The binder covers a patch of strands and loops on the DUF3421 domain-containing protein of Asbolus verrucosus, where aromatic and aliphatic side chains lie among charged and polar ones. It is a nanobody of 121 residues. None of these binders has been made or assayed, and all structures and binding effects are computed.

Target sequence: MEVKVPGYGVSTINRLIKLLCTHEIARFSWMRTNAENFHADMINKHPVVGGYDHVENKGVMNIGRVMYQGILKIGNVAAYYSENVRLYFPHNDQEKNTRVYEVLIYDKSPLYLSKLV

Starting nanobody: EVQLVESGGGLVQPGGSLRLSCAASGSKIKLYDNAWYRQAPGKGRELVAGIDFKGNLKYADSVKGRFTISRDNAKNTLYLQMNSLRPEDTAVYYCAFNDDGGFDEDDFKYWGQGTLVTVSS

Modelled complex:
């Protein structure tokens, strides 16, 4: 009945807590994307790593969110797929997925320089 | 914009067969969860068969063993093969595509206009 992917959900929440508590001037923002355009949309972007798929070492998962049935859901973007990159999130003790979502982006540029350009 | 057009409906005798087609345009069928729904006169719309983006299948109990959902990604077309048809299969059949994985009717955003299937002597 209950099988939890190591690092899924809990790791994502812990990373968000760390990001919110930093004194770093760097900016975090949510960027809308979809399963078919994820990799193209991420060119020259720095999506935040939310964890890794530990079962088969499949690769990096990013942090994403979606408004599902009026509730904001946080989950893992399966970026290790080359195409059809979906956001996976828990809902009522089941894993749901969605094609259109937002991904958490970290802006590495100096804050002062990003405002000048 | 995703557009769906059903075809293949008609009048058939009990025990007969029909194959419904749903031609999709504006996006690729494989990016979505796909389903057939039907609505009999005076009744609500109900799931008949679904195929998710990974290829997993779901059937209503009333059609298991008689109906087969399939898709042809090269033709961008969803199919419903209906065998051993019964009068209670009479309904307007709709194809539908869903962005949010699963087969909850309320999650489906893209619908065809429907095709009428009538099973009678």
């Amino acid at each position: 009945m209950e099988v939890k992917v190591p690092g899924y959900g809990v790791s994502t929440i812990n990373r968000l807590i760390k990001l919110l508590c930093t004194h770093e001037i760097a900016r975090f923002s949510w960027m809308r994307t979809n399963a078919e355009n994820f990799h193209a949309d991420m060119i020259n972007k720095h999506p935040v790593v939310g964890g890794y798929d530990h079962v088969e070492n499949k690769g990096v998962m990013n942090i994403g969110r979606v408004m599902y049935q009026g509730i904001l859901k946080i989950g893992n973007v399966a970026a290790y797929y080359s195409e059809n990159v979906r956001l996976y999130f828990p809902h009522n003790d089941q894993e749901k997925n969605t094609r259109v979502y937002e991904v958490l982006i970290y802006d590495k540029s100096p804050l002062y320089l990003s405002k000048l350009v | 914009e995703v557009q769906l057009v059903e075809s293949g409906g008609g009048l058939v005798q009990p025990g007969g067969s029909l194959r419904l087609s749903c031609a999709a345009s504006g996006s690729k069928i494989k990016l979505y969860d796909n389903a057939w729904y039907r609505q009999a006169p005076g009744k609500g719309r109900e799931l008949v068969a679904g195929i998710d983006f990974k290829g997993n299948l779901k059937y209503a109990d009333s059609v298991k063993g008689r109906f087969t959902i399939s898709r042809d990604n090269a033709k961008n077309t969803l199919y419903l093969q209906m065998n051993s048809l019964r009068p209670e299969d009479t309904a307007v059949y709709y194809c539908a595509f869903n962005d949010d994985g699963g087969f909850d009717e309320d999650d489906f955003k893209y619908w065809g206009q429907g095709t009428l299937v009538t099973v009678s002597s």

Numbering is sequential along each chain, with no antibody scheme. At the outset, the nanobody's CDR1 meets target Glu36, Arg86 and Arg99, its CDR2 rests against Arg86, and its CDR3 follows the target backbone from Lys96 to Arg99 and reaches Tyr68. Each mutant is made from and compared with the parent sequence, meaning the best design so far.

What does F53R + D99Y, in CDR2 and CDR3, do to the starting nanobody?

Prediction: The pair is predicted to impair binding, and the parent stays. The mutant cannot be placed reliably on the target. In the parent, binder Phe53 lies against target Arg86, and binder Asp99 forms a salt bridge with target Arg99. An arginine could repel the first partner and a tyrosine cannot neutralize the second, so either mutation may be responsible.

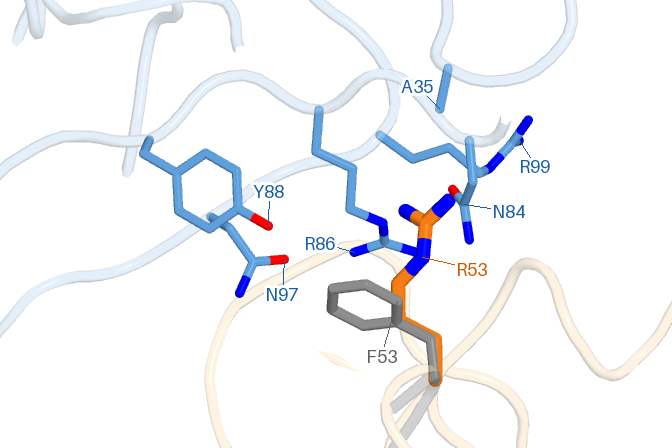
F53R laid onto the parent pose near target Arg86, Tyr88 and Asn97, with the old side chain gray, the new one orange and target residues blue. Each close-up shows one of several predicted models, with close polar atoms joined by dashes; the description keeps to bonds found in a majority of the models.

How does L31D + G101E, in CDR1 and CDR3, compare?

Prediction: Predicted binding is about the same, so neither mutation is kept. Binder Asp31 retains the leucine's backbone hydrogen bond to target Arg86 and adds one to Arg99, but brings a negative charge near Glu36. Binder Glu101 adds side-chain contacts with target Lys96 and Asn97 that glycine cannot make. Repulsion and new contacts may cancel.

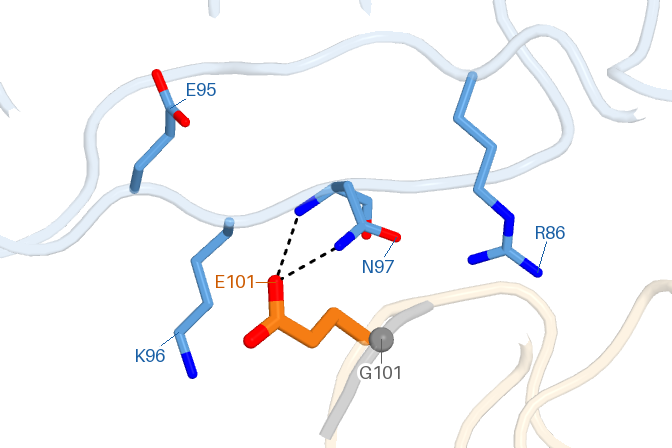
G101E beside target Lys96 and Asn97.

What follows from L31F + F53I, which exchanges hydrophobic residues in CDR1 and CDR2?

Prediction: The exchange is predicted to be harmless but no help, and the parent stands. Binder residue 31 shifts from target Glu36 to Glu83 and Asn84, while Ile53 still touches target Arg86. Binder Lys54 gains a salt bridge to target Glu95, but binder Tyr32 and Asp99 each give up a contact with target Arg99. This looks like an even trade.

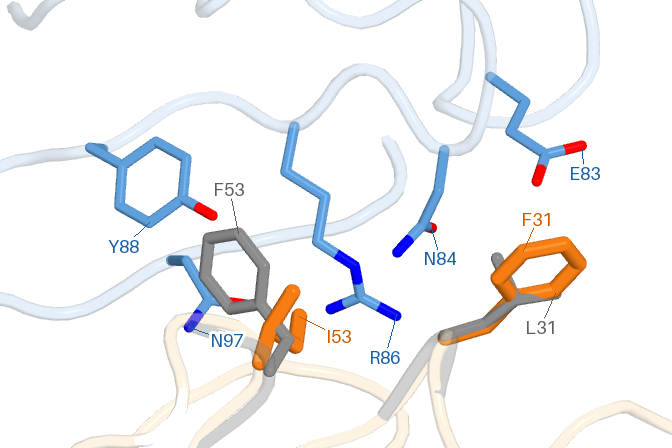
L31F + F53I near target Glu83, Asn84 and Arg86, with the old binder laid onto the new pose.

What happens when G102D + D104G moves an aspartate along CDR3?

Prediction: Predicted binding is weaker, with no dependable pose, and the mutant is dropped. Binder Gly102 only grazes target Lys96, as binder Asp104 does target Tyr68, so lost contacts explain little. Moving a glycine may change the shapes the loop can adopt.

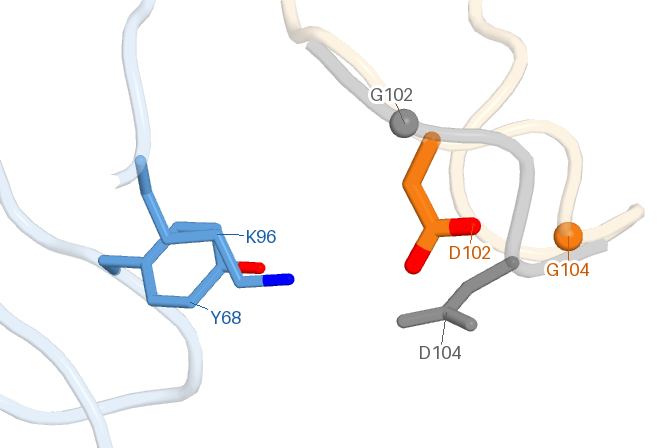
G102D + D104G near target Tyr68 and Lys96.

How does CDR3 respond to G101F + D104E?

Prediction: This mutant is inferior by the score and is set aside, its position on the target uncertain. Binder Gly101 makes backbone hydrogen bonds to target Lys96 and Asn97, and a large nonpolar ring may suit that polar site poorly. The longer acid at binder position 104, on the fringe of the interface, could also contribute.

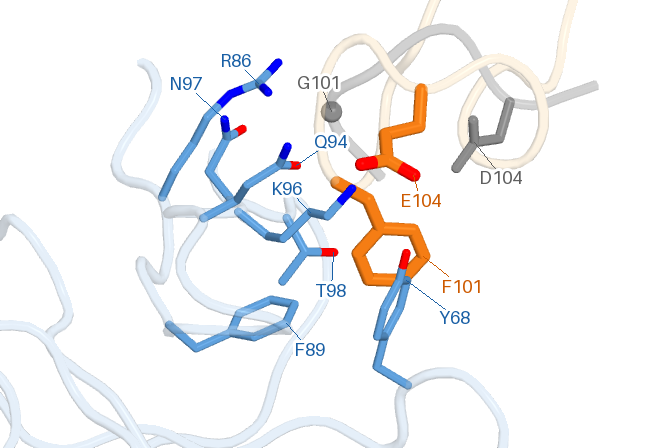
G101F + D104E with target Tyr68, Lys96 and Asn97.

What is the effect of D100G + G102N, also in CDR3?

Prediction: No real change in binding is predicted, and the parent is retained. Binder Asp100 touches target Tyr68 and hydrogen-bonds to Thr98, whereas glycine merely brushes the surface. Binder Asn102 gains a hydrogen bond to target Gln94. Either that compensates, or the aspartate contributes little.

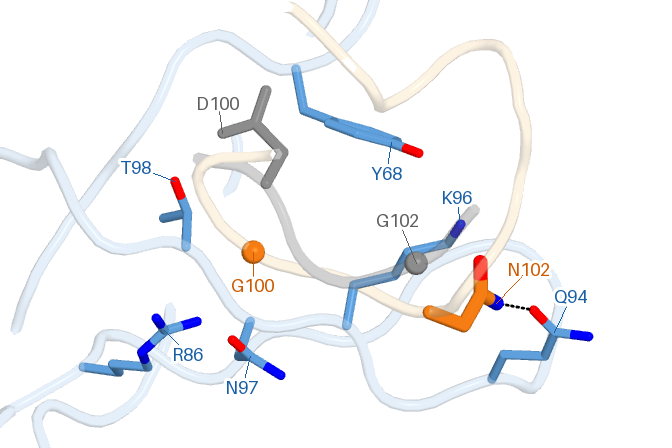
D100G + G102N near target Tyr68, Gln94 and Thr98.

What comes of L31I + D100F, in CDR1 and CDR3?

Prediction: Predicted binding is much stronger, and this mutant becomes the parent sequence. Binder Phe100 gives up the aspartate's hydrogen bond but settles against target Val66, Tyr68, Phe89 and Thr98. A ring can shield this largely hydrophobic patch from water without burying a charge. Binder Ile31 keeps the leucine's contacts and also reaches target Arg99. The ring is the likelier cause, though the two mutations are not separated here.

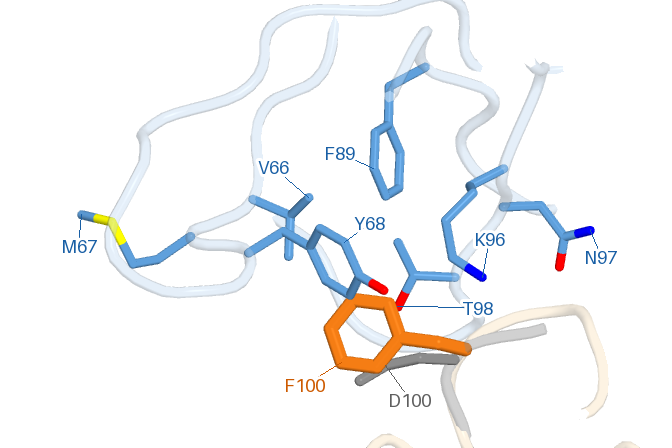
D100F among target Val66, Tyr68, Phe89 and Thr98.

How does the new parent take F53Q + G101L?

Prediction: The pair is predicted to diminish binding greatly and is discarded. No trustworthy complex emerges. Glutamine removes the binder ring that lies against target Asn84 and Arg86, while leucine puts a nonpolar group beside target Lys96 and Asn97. The latter resembles the earlier G101F, but both come with a second mutation.

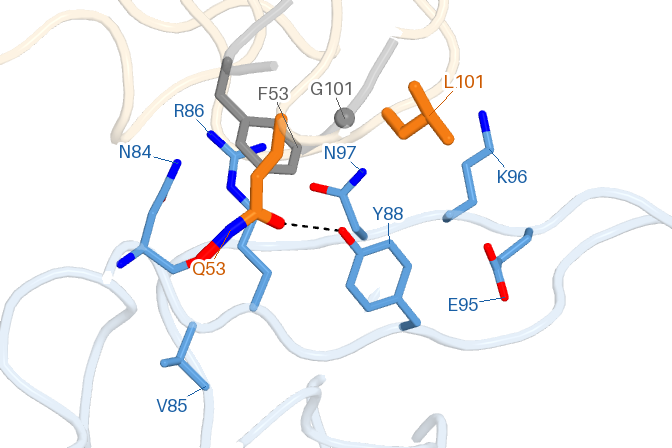
F53Q + G101L near target Asn84, Arg86, Lys96 and Asn97.

What about I31L + D99Y?

Prediction: The combination is predicted to be very harmful, so the parent stays. Binder Leu31 keeps the isoleucine's contacts and adds target Asn84. Binder Tyr99, however, loses both the salt bridge and the backbone pairing with target Arg99, touching Val100 instead. That loss is the more plausible explanation.

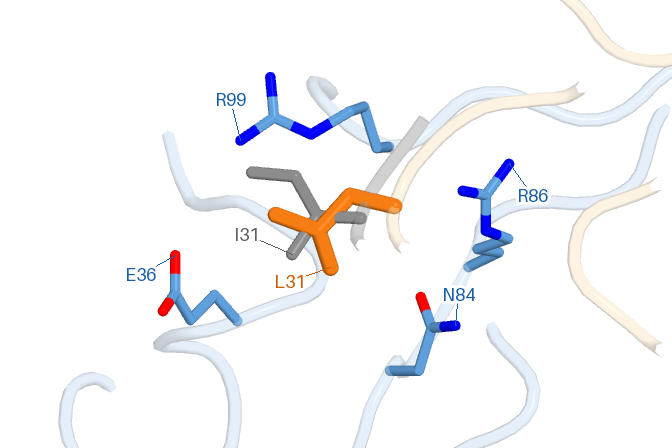
I31L with target Glu36, Asn84, Arg86 and Arg99.

What does G101N do by itself in CDR3?

Prediction: It is predicted to improve binding and is carried forward. Binder Asn101 preserves the glycine's backbone bonds, lies against target Lys96 and Asn97, and adds a hydrogen bond to the Asn97 backbone. Binder Asp99 also gains backbone bonds to target Arg86 and Thr98. A small polar side chain seems to secure this stretch of the loop.

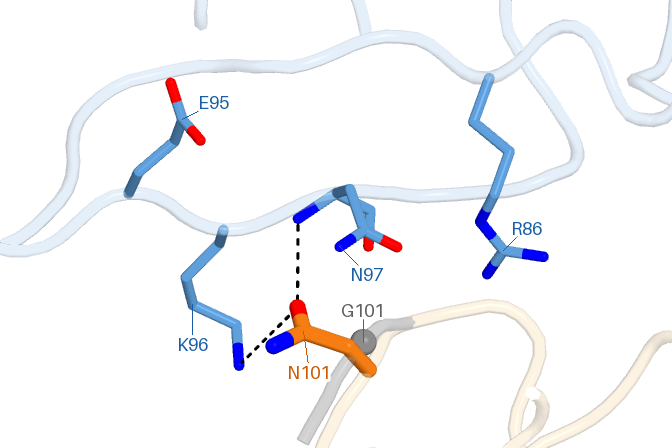
G101N beside target Lys96 and Asn97.

How does N101D + D104H fare against this parent?

Prediction: The two score about level, and the parent is unchanged. Binder Asp101 keeps the asparagine's contacts and adds a salt bridge to target Lys96. Binder residue 104 goes from skimming target Gln69 to having no lasting contact. The salt bridge brings no net predicted gain, perhaps because water competes for exposed charges.

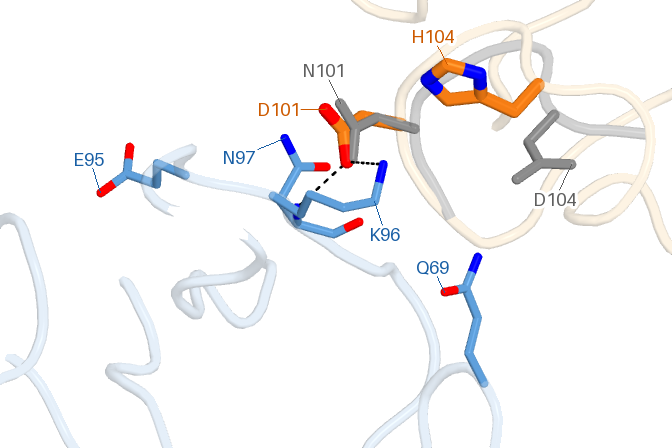
N101D + D104H near target Gln69, Lys96 and Asn97.

What results from F100T + N101S, at neighboring CDR3 positions?

Prediction: Binding is predicted to weaken, and the mutant is not kept. Binder Thr100 touches target Tyr68 and hydrogen-bonds to Thr98, but no longer reaches Val66 or Phe89. Binder Ser101 keeps the asparagine's hydrogen bonds while losing its packing against target Lys96. The uncovered hydrophobic patch is probably the greater cost.

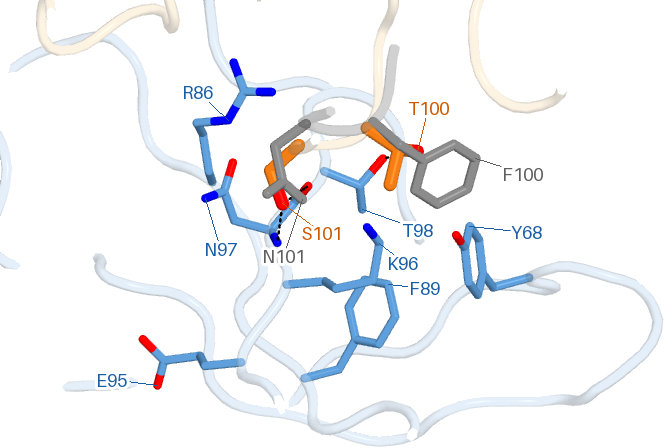
F100T + N101S with target Tyr68, Phe89, Lys96 and Asn97.

What does lengthening a CDR3 acid with D99E do?

Prediction: It is predicted to be harmless, without an advantage, so aspartate stays. Binder Glu99 reproduces the salt bridge to target Arg99 and the backbone bonds to Arg86, Thr98 and Arg99. The flexible arginine can apparently meet an acid of either length.

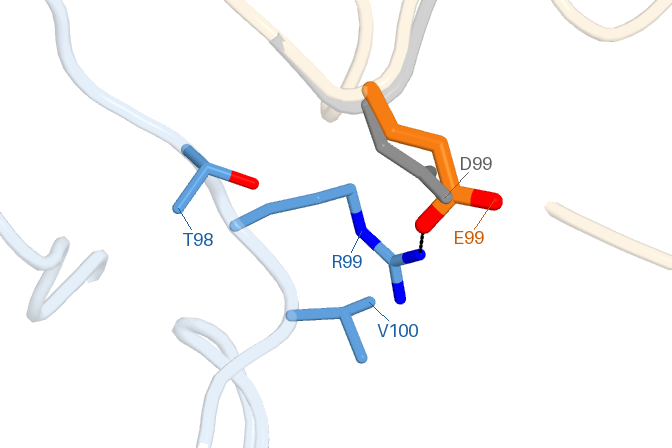
D99E beside target Thr98 and Arg99.

What is the effect of D107A, farther along CDR3?

Prediction: This mutation is predicted to impair binding, and the aspartate is retained. Binder Asp107 rests against target Tyr68 and hydrogen-bonds to it, while alanine makes no stable contact. With nothing else mutated, the side chain evidently matters, probably through that bond.

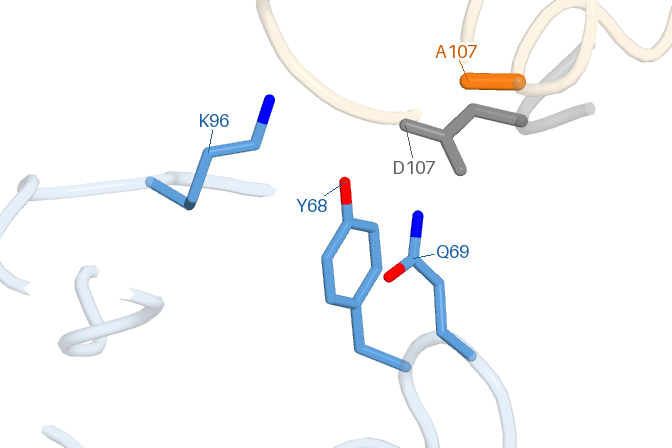
D107A near target Tyr68, Gln69 and Lys96.

How does N101S behave alone?

Prediction: Predicted binding is essentially unchanged, and asparagine stays. Binder Ser101 maintains the hydrogen bonds to target Lys96 and Asn97, so side-chain packing against Lys96 appears dispensable. This also points to F100T as the source of the loss in F100T + N101S.

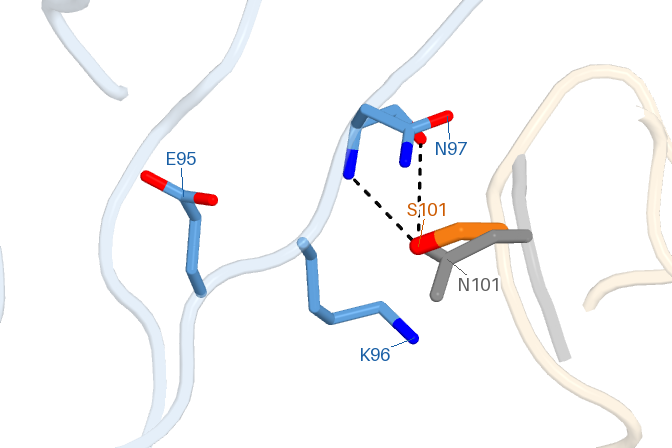
N101S beside target Lys96 and Asn97.

Where does I31L + F100Q stand?

Prediction: It is inferior by the score, and the parent holds. Like threonine, binder Gln100 touches target Tyr68 and bonds to Thr98 but leaves Val66 and Phe89 uncovered. Binder Leu31 loses contact with target Arg99, and binder Asp99 loses its backbone bond to target Arg86. A polar bond again seems a poor substitute for the ring, although the leucine may share the cost.

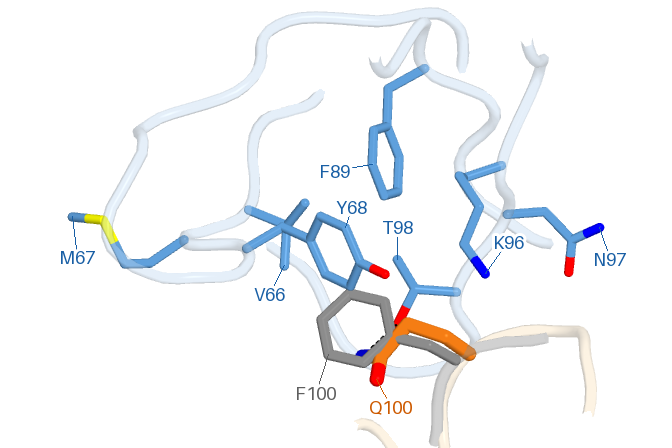
F100Q among target Val66, Tyr68, Phe89 and Thr98.

What happens with I31Y + F53Y, in CDR1 and CDR2?

Prediction: The pair is predicted to boost binding and becomes the parent sequence. Binder Tyr31 leaves target Arg99 and spreads over Ala35, Glu36, Glu83 and Asn84. Binder Tyr53 keeps a ring against target Arg86 and adds hydrogen bonds to Tyr88 and Asn97, which its hydroxyl makes possible. Binder Lys28 and Lys30 also gain salt bridges to target Glu36 and Glu83, respectively. Neither tyrosine is tried alone, so the credit belongs to the pair.

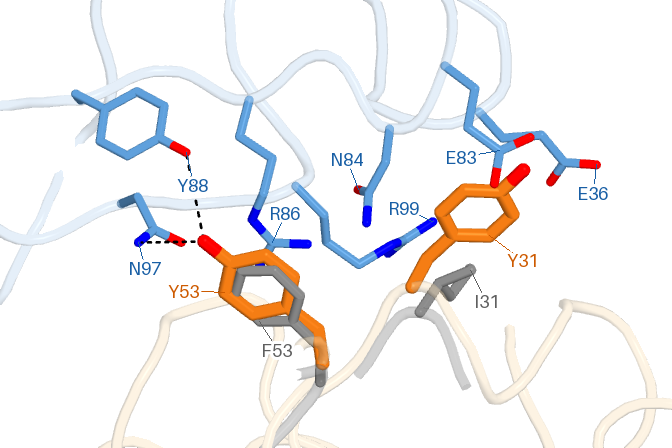
I31Y + F53Y with target Glu36, Glu83, Asn84, Arg86, Tyr88 and Asn97.

What does D99F do in this background?

Prediction: Predicted binding is much weaker, and the mutation is rejected. Binder Phe99 keeps the backbone hydrogen bonds and lies against target Arg99 and Val100, but cannot form the salt bridge. The bridges from binder Lys28 and Lys30 disappear too. Since glutamate is tolerated here and both mutants with tyrosine lose ground, the negative charge appears to be what counts.

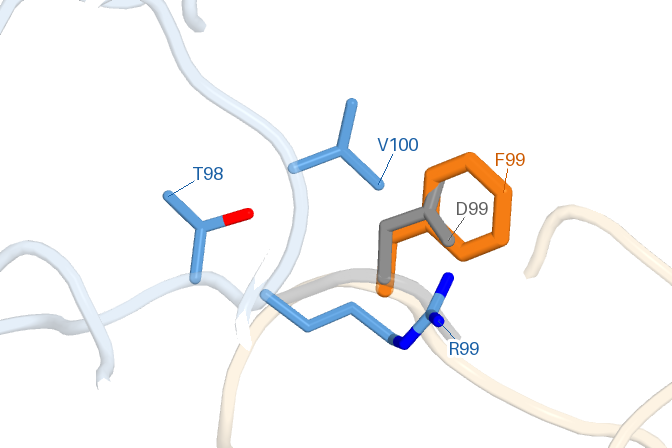
D99F beside target Thr98, Arg99 and Val100.

How does Y31D + F100G compare with the parent?

Prediction: It is predicted to be severely harmful, yields no credible pose and is not adopted. Glycine removes the binder ring covering target Val66, Tyr68 and Phe89, and aspartate replaces the one lying near target Glu36 and Glu83. Each residue appears earlier in a neutral mutant, but at that stage neither ring is there to lose.

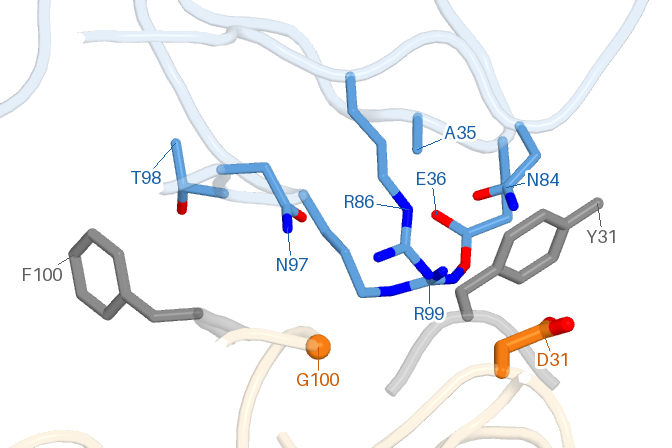
Y31D + F100G near target Glu36, Asn84, Arg86 and Thr98.

The best design overall is the parent established by I31Y + F53Y. It differs from the start by L31Y + F53Y + D100F + G101N, with a confidently modelled interface and far stronger predicted binding.

Final nanobody: EVQLVESGGGLVQPGGSLRLSCAASGSKIKYYDNAWYRQAPGKGRELVAGIDYKGNLKYADSVKGRFTISRDNAKNTLYLQMNSLRPEDTAVYYCAFNDFNGFDEDDFKYWGQGTLVTVSS

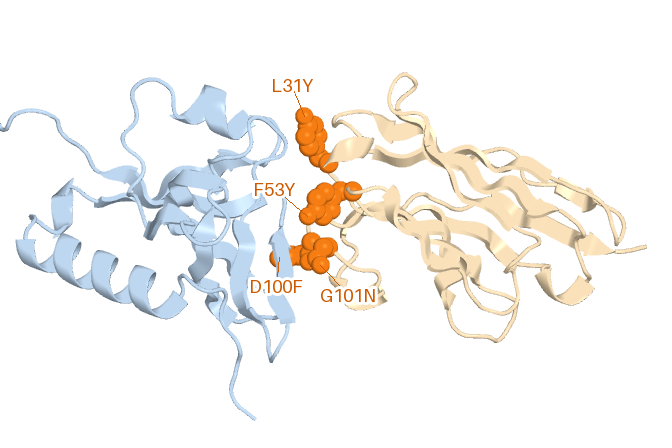
The final complex, with the target pale blue, the binder pale orange and side chains that differ from the start as orange spheres.

For this target, the predictions favor a CDR3 that pairs with the target backbone from Lys96 to Arg99 and presents three kinds of side chain in a row. Binder position 99 wants an acid, aspartate or glutamate, facing target Arg99. Position 100 does best with phenylalanine on the patch formed by target Val66, Tyr68, Phe89 and Thr98. Position 101 suits a small polar residue that bonds to the target Asn97 backbone, with serine about as good as asparagine. Binder Asp107 is worth keeping for its bond to target Tyr68, and in the final model it also forms a salt bridge with Lys96.

In the other loops, the predictions favor tyrosines together at binder positions 31 and 53, one across the target's loops around Glu36 and Glu83 and the other against Arg86. Binder Lys28 and Lys30 complement those glutamates, and binder Tyr32 hydrogen-bonds to target Arg99.

The predictions argue against an aromatic residue at binder position 99, trading the ring at 100 for a polar side chain or glycine, and trimming Asp107 to alanine. Large nonpolar residues at 101, arginine or glutamine at 53, and shifting the glycine from 102 to 104 also look unfavorable, though that evidence comes only from double mutants.